Minibinder design against a MarR family regulator

The starting design is a helical minibinder of 65 residues, set against a MarR family winged helix-turn-helix transcriptional regulator from Secundilactobacillus similis. All structures and binding outcomes here are computed, and none has been checked by experiment.

Target sequence: MSTQDLGHLIQVLNRHIFRYFVKVGDQLGISSMEVVFLNFFFENATQPIYQTDLERTFNIRSSTATTNVKLMVKKGLIKQIEDADDKRRKVLQPTDKALKLKEPLTAAQRQLERELTQDLSPVQREDFQQFLMAAIHLNYSYLSKKSSVFMFFKN

Starting design: PNEFITEEQFQKIVDEIREELEEKGLMGNQLVAMEYASRQFKQRVAPFGAFSDELQDELFEALGL

Co-folded model of the target and the binder:
């Protein structure tokens, strides 16, 4: 991919955003993975969340999700609660310790957004947002219709 | 690579991490893959004193991240 292609520039930008949140996590005493999972819990607080929701949302294997959940439980960031309606599953919830991290994590996200957009007019920001949202939903029709998501990621 | 690791040492570590990402099924989410790869890479190059943002960029480029 050419270094000037928009797709490559987006990848490079994502690397800088990743490093930003690694630093935020370091300041808060949590890993970047824990930042990602906690933000998911905060964004979906109005519904029960199960381990399978992490597996599906982040496209990770059961064993990987289990390892991360166990670590976060051990660190006191989340708790597992028996589901009164389905004893075979446990609801995952952030603890009070994790909830104290919600405001600094939100502030870090708002600061990043401000720095990324501070030199854009309101019209430029709206146009760029529409471009990104459209690009996220692109159907890559030039690929064979028998291509799978896994074929694209195997390279 | 940089003055602390050779191209061969770097590529060996990259290949190991690529295989691990595939085995653990982590390539489906780019942020998850980047977290794993970055952490593993930092640990494996630490004995050489080699880690830098520039070398991490080379890692991500090689992994397609």
């Amino acid at each position: 991919m050419s270094t000037q292609d928009l797709g490559h520039l987006i990848q490079v930008l994502n690397r800088h955003i990743f490093r930003y949140f690694v630093k935020v996590g370091d300041q808060l005493g949590i890993s970047s993975m824990e930042v990602v999972f906690l933000n998911f819990f905060f964004e979906n607080a109005t519904q029960p969340i199960y381990q399978t929701d992490l597996e599906r949302t982040f496209n990770i294997r059961s064993s990987t999700a289990t390892t991360n959940v166990k670590l976060m439980v051990k660190k006191g960031l989340i708790k597992q609660i028996e589901d009164a309606d389905d004893k075979r599953r446990k609801v995952l919830q952030p603890t009070d310790k994790a909830l104290k991290l919600k405001e600094p994590l939100t502030a870090a996200q708002r600061q990043l957004e401000r720095e990324l957009t501070q030199d854009l007019s309101p019209v430029q920001r709206e146009d760029f947002q529409q471009f990104l949202m459209a690009a996220i939903h692109l159907n890559y029709s030039y690929l064979s219709k028998k291509s799978s998501v896994f074929m694209f990621f195997k390279n | 690579p940089n003055e602390f690791i050779t191209e061969e040492q770097f590529q060996k570590i990259v290949d190991e991490i690529r295989e691990e990402l595939e085995e653990k099924g982590l390539m489906g989410n780019q942020l998850v893959a980047m977290e794993y790869a970055s952490r593993q890479f930092k640990q494996r190059v630490a004995p050489f004193g080699a880690f830098s943002d520039e070398l991490q960029d080379e890692l991500f480029e090689a992994l397609g991240l």

The binder's second helix supplies a largely hydrophobic centre, with L31, V32, M34, E35 and S38 covering a patch around target F18, M33 and V36. Its third helix lays F60 against target R15 and F18, while binder D53, D57 and E61 form salt bridges with target R19 or R15. The end of the first helix and the following loop meet target F58, I60, R61 and T64.

Mutant 1. K24Q with Q56E gives a better predicted binder than the start. Binder residue 56 trades a hydrogen bond with target R19 for a salt bridge, and the backbone hydrogen bond of binder residue 24 moves from target T64 to R61. The added charge pairing plausibly helps, though neither change is tested alone. This mutant becomes the running best.

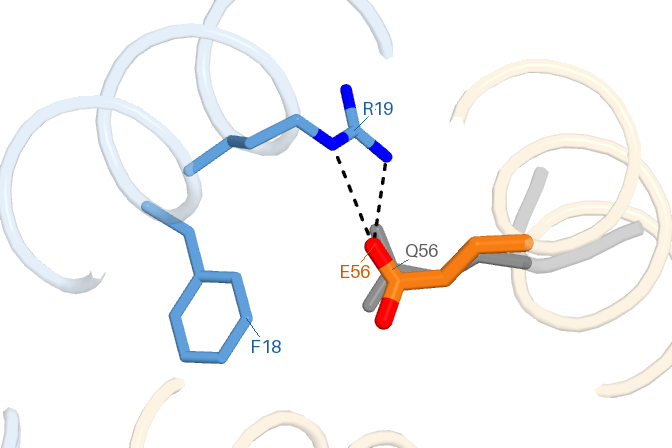
Q56E beside target F18 and R19, with the old side chain gray, the new one orange and target residues blue. Throughout, dashed lines are the polar contacts of just the one model drawn; the text goes by what most predictions agree on, which may be fewer bonds.

Mutant 2. With M34W and K42A, the design is expected to be a much weaker binder. Binder M34 normally rests against target R15 and F18, while K42 only grazes target V22. The mutant cannot be placed reliably on the target. Tryptophan may be too bulky here, but its effect cannot be separated from the loss of the lysine.

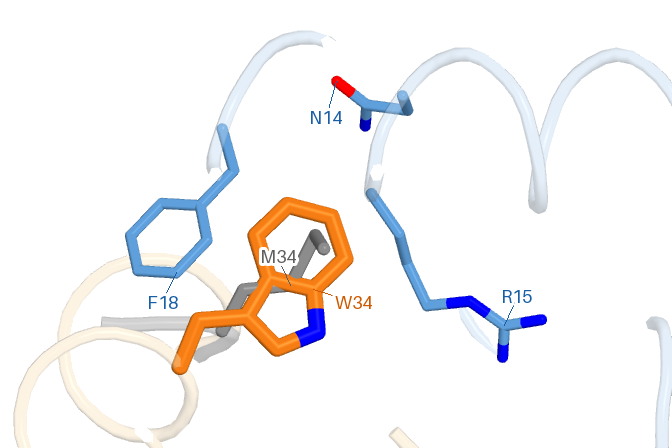
M34W near target N14, R15 and F18.

Mutant 3. G28I makes a poorer predicted binder. The loop glycine's backbone hydrogen bond to target N59 gives way to an isoleucine contact with target R61, and binder E61 stops leaning on target H8. A branched side chain may restrict the shape of this loop.

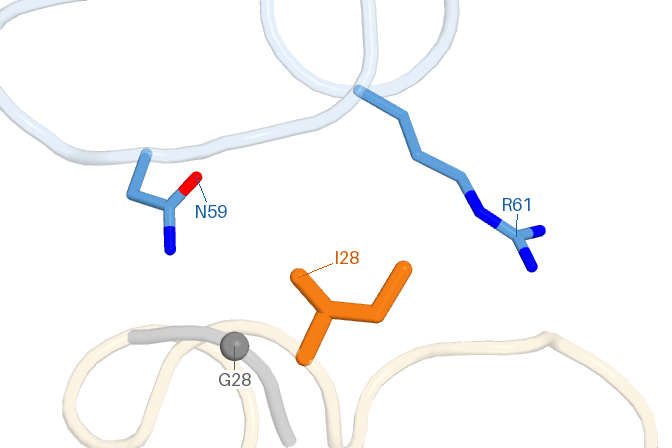
G28I with target N59 and R61.

Mutant 4. E61D is expected to be a stronger binder and is carried forward. The shorter acid keeps the salt bridge to target R15 but gives up its contacts with target H8, and binder G64 loses a backbone hydrogen bond to target Q11. Those contacts appear dispensable, although their loss does not explain the gain.

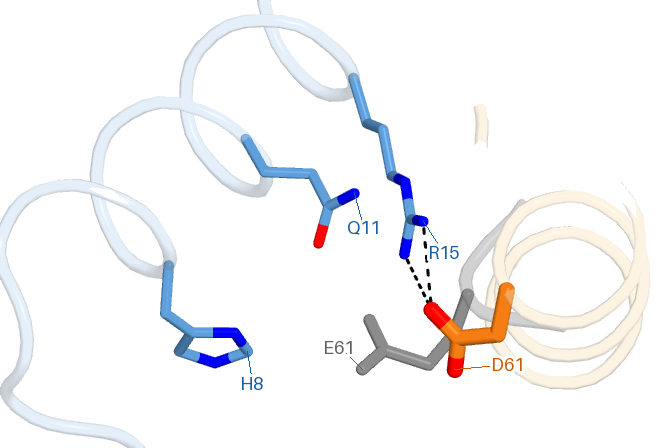
E61D beside target H8, Q11 and R15.

Mutant 5. Combining M27K and F60A yields a far poorer predicted binder, and no dependable docking emerges. Binder M27 has no consistent partner in the running best, whereas F60 covers target R15 and F18. Removing an aromatic ring from that surface is the likelier cause, though the loop change may contribute.

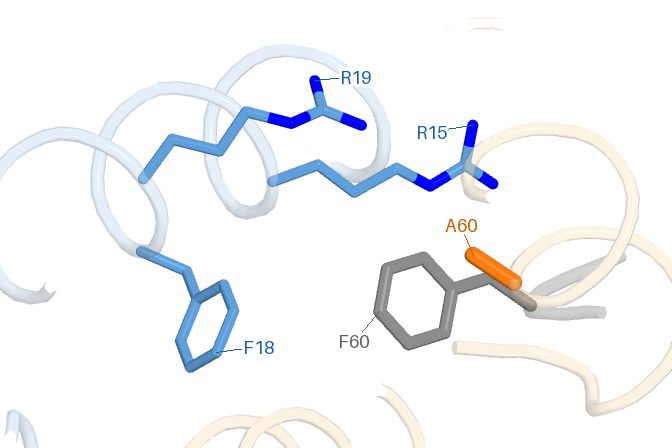
F60A near target R15, F18 and R19.

Mutant 6. V32L plus E35A produces a better predicted binder. Where binder V32 touched target M33 and I60, leucine reaches M33, V36, F37 and F58. Binder A35 sits against target S32 as well as M33. The binder shifts, and its E22 gains a backbone hydrogen bond to target R61. A longer aliphatic side chain and the removal of a charge may together suit this hydrophobic patch. Both changes enter the running best.

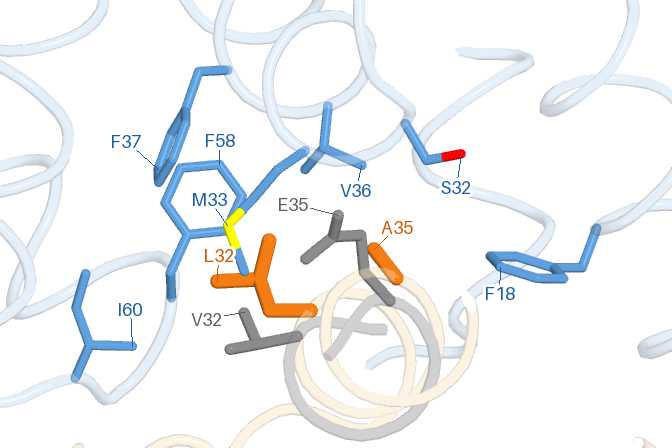
V32L and E35A among target F18, S32, M33, V36, F37, F58 and I60.

Mutant 7. The design carrying L26N and N29Y is expected to be a far weaker binder. Binder residue 26 leaves target M33 and T64 and only brushes F58 and N59. The new tyrosine meets target V36, F58 and M151 but lacks the old asparagine's hydrogen bond to the F58 backbone, and binder G28 loses its bond to target N59. New contacts from binder Q24 and L65 apparently cannot make up for the disturbed loop.

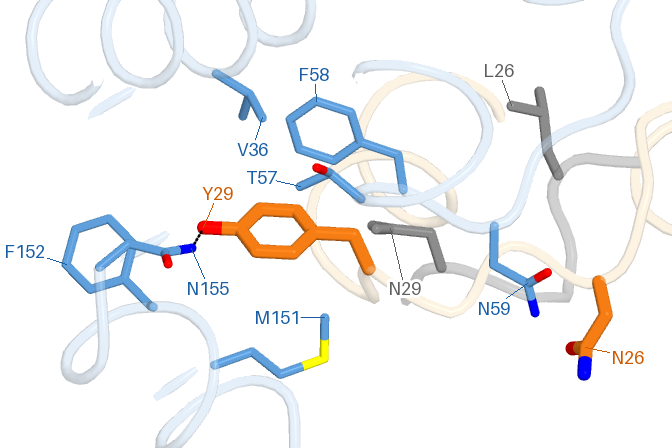
L26N and N29Y with nearby target residues including V36, F58, N59 and M151.

Mutant 8. G28D and L32M together make a poorer predicted binder. Aspartate hardly reaches target N59, and methionine keeps target M33 and F37 while exchanging V36 and F58 for I60. Binder E22 and A35 lose their respective contacts with target R61 and S32. Leucine may fit the patch better, but either change could be responsible.

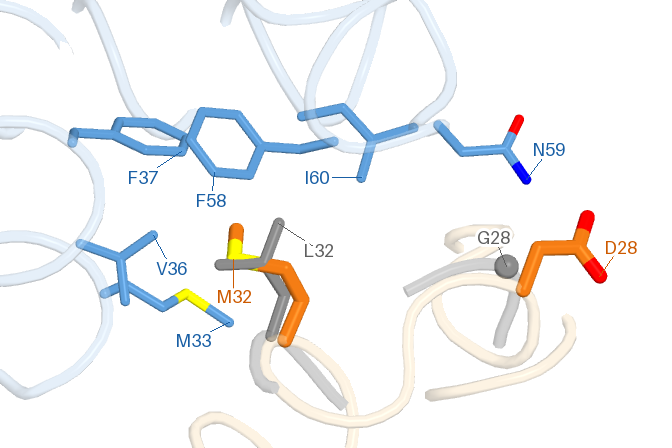
G28D and L32M beside target M33, V36, F37, F58, N59 and I60.

Mutant 9. Y36F leaves predicted binding about the same and is not kept. The binder's tyrosine only skims target M33, and phenylalanine has no lasting contact, so the hydroxyl seems to matter little. Binder L31 also parts from target F18 without evident cost.

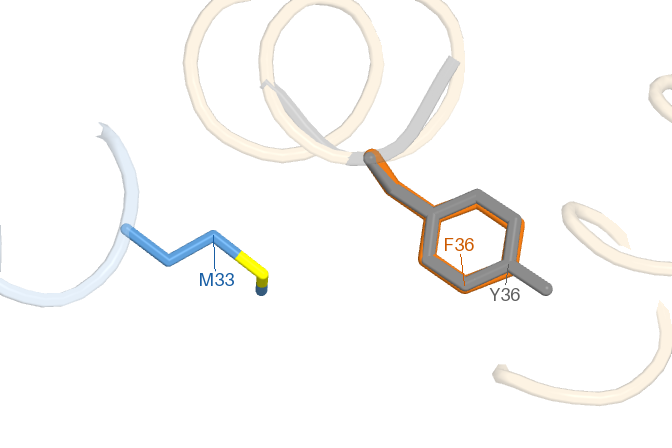
Y36F near target M33.

Mutant 10. D57Q is a much poorer predicted binder. Binder D57 forms salt bridges with both target R15 and R19, and with glutamine the complex has no trustworthy arrangement. A neutral amide probably cannot replace a negative charge shared by these arginines.

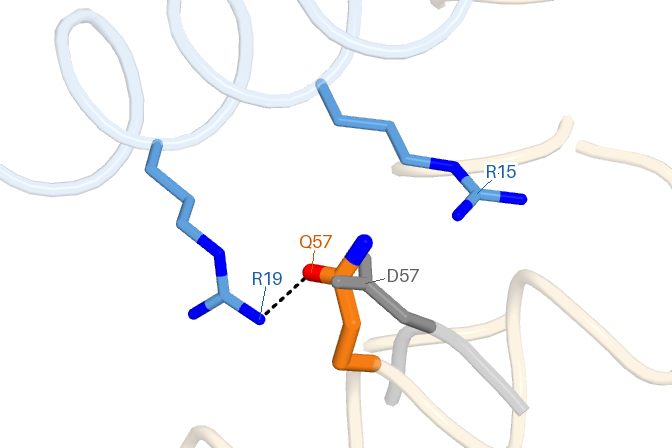
D57Q with target R15 and R19.

Mutant 11. After D53W, a weaker binder is expected. Tryptophan still lies against target R19 but makes neither the aspartate's salt bridge nor its backbone hydrogen bond. Bulk seems a poor substitute for polar interactions here.

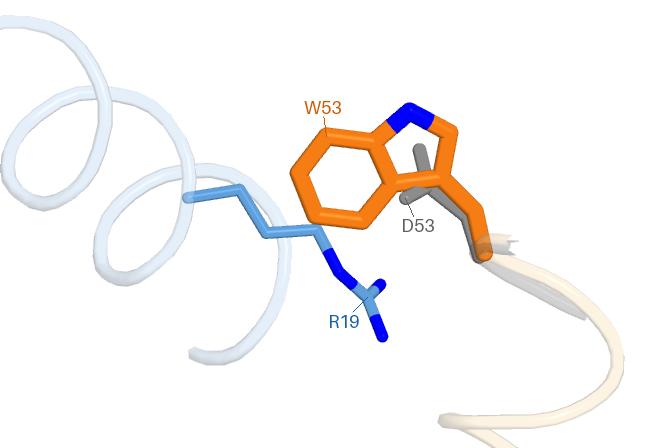
D53W beside target R19.

Mutant 12. A35M with D53P gives a far poorer predicted binder. Methionine adds contacts with target F18 and V36, while binder L31 loses target V36, which may signal crowding. Proline scarcely meets target R19 and could also distort the binder's third helix. How the damage divides between them is unclear.

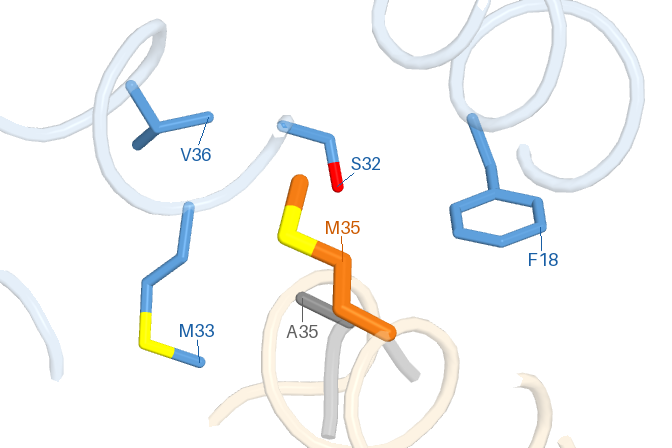
A35M among target F18, S32, M33 and V36.

Mutant 13. D53E is expected to bind about as well as the running best, which keeps its aspartate. Glutamate stays against target R19 and retains the backbone hydrogen bond, though not the salt bridge. Set beside D53W, this suggests that the backbone bond or a nearby negative charge matters more than that particular bridge.

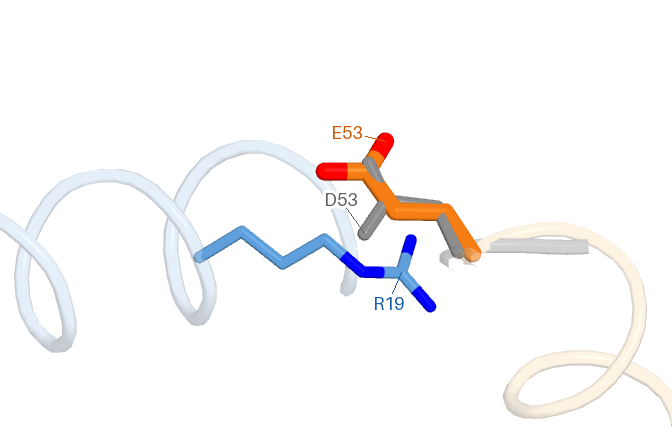
D53E next to target R19.

Mutant 14. With D57S, a much weaker binder is expected. Serine offers a hydrogen bond to target R19 in place of salt bridges to both R15 and R19. A small neutral side chain thus fares badly, as the larger glutamine does, which points to the missing charge.

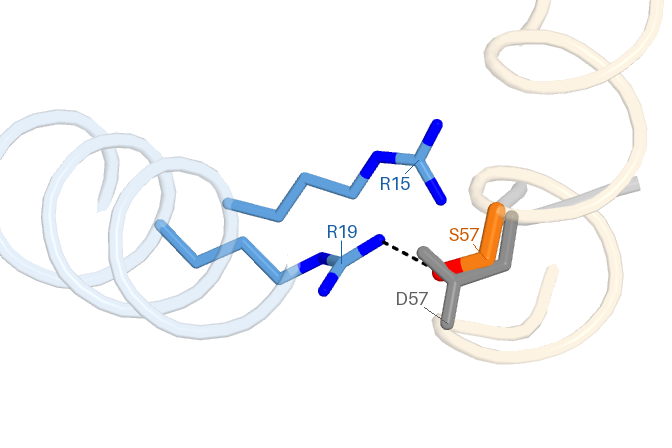
D57S near target R15 and R19.

Mutant 15. Pairing L26I and D53Q results in a much poorer predicted binder. Binder residue 26 moves from target M33 and T64 to I60, and glutamine touches target R19 without the former polar bonds. In the centre, binder L32 loses target V36, and binder A35 loses target S32 and M33. These losses seem to outweigh new hydrogen bonds from binder Q30 to target N14 and from the binder L65 backbone to target Q11 and R15.

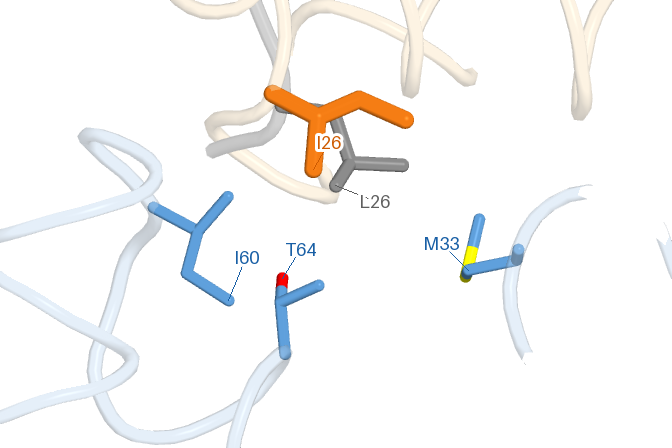
L26I with target M33, I60 and T64.

Mutant 16. L31I combined with M34F is expected to be a far weaker binder. In the running best, binder L31 contacts target F18, V36, S148 and F152, and binder M34 contacts target R15 and F18. The mutant finds no convincing position. As in mutant 2, an aromatic ring may fit badly where flexible methionine sits, but neither mutant isolates that change.

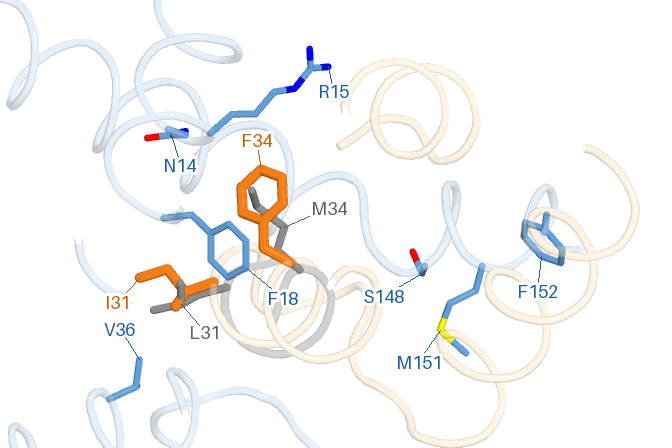
L31I and M34F among target residues including R15, F18, V36, S148 and F152.

Mutant 17. L31Q is a better predicted binder and becomes the running best. Glutamine keeps the contact with target V36 and drops those with target F18, S148 and F152. No new hydrogen bond appears, so the contacts leave the improvement unexplained.

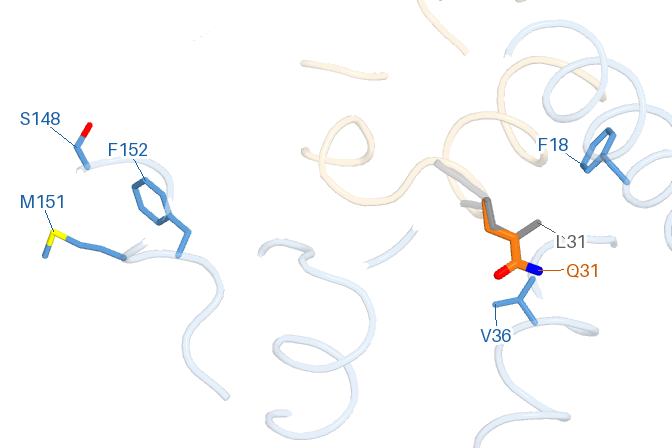
L31Q beside target F18, V36, S148, M151 and F152.

Mutant 18. G28N makes no appreciable difference to predicted binding, and glycine stays. Asparagine rests against target N59 instead of making the backbone hydrogen bond. Loss of that bond alone is therefore unlikely to explain G28I, and side-chain shape or polarity may matter more.

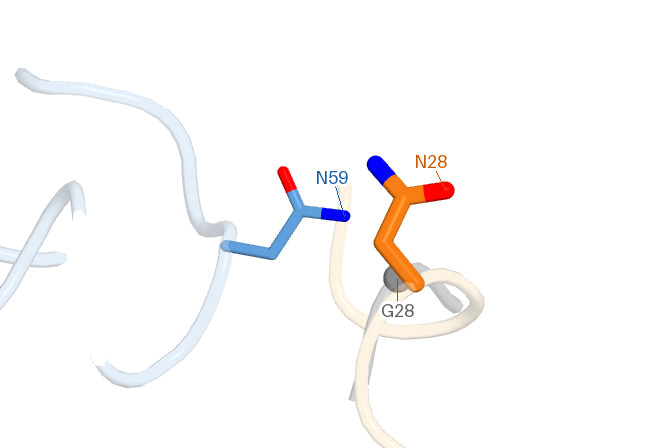
G28N next to target N59.

The best design overall is mutant 17, which carries K24Q, L31Q, V32L, E35A, Q56E and E61D. It is a far better predicted binder than the start, and its interface is modelled with confidence.

Final design: PNEFITEEQFQKIVDEIREELEEQGLMGNQQLAMAYASRQFKQRVAPFGAFSDELEDELFDALGL

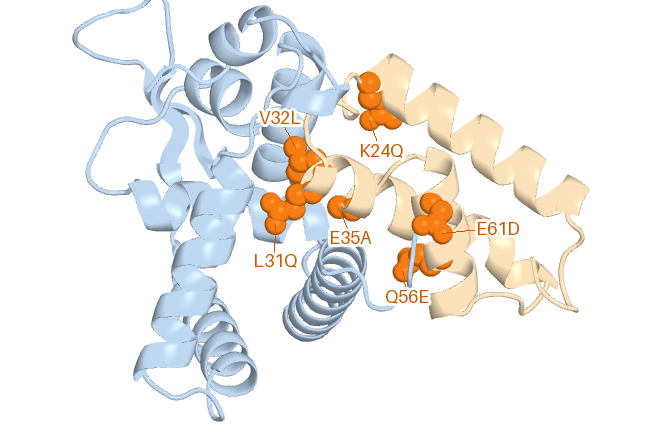
The final complex, with the target pale blue, the binder pale orange and side chains that differ from the start as orange spheres.

The predictions favor a binder that answers target R15 and R19 with acidic side chains. The clearest case is binder D57, which pairs with both. Binder D53, E56 and D61 support it, and either acid serves at position 53. In the hydrophobic centre, the favored design sets binder M34 and F60 against target R15 and F18. It combines leucine at binder position 32, facing target M33, V36, F37 and F58, with a small alanine at binder position 35. Glutamine is preferred to leucine at binder position 31. In the loop, binder L26 lies against target T64, binder N29 bonds to the target F58 backbone, and glycine or asparagine suits binder position 28.

The predictions disfavor neutral replacements for binder D57, tryptophan at 53 and isoleucine at 28. Paired changes also argue, less directly, against aromatic rings at binder position 34, proline at 53, removing the F60 ring and replacing L26 or N29. Extra bulk or wider contact is no assurance of stronger predicted binding.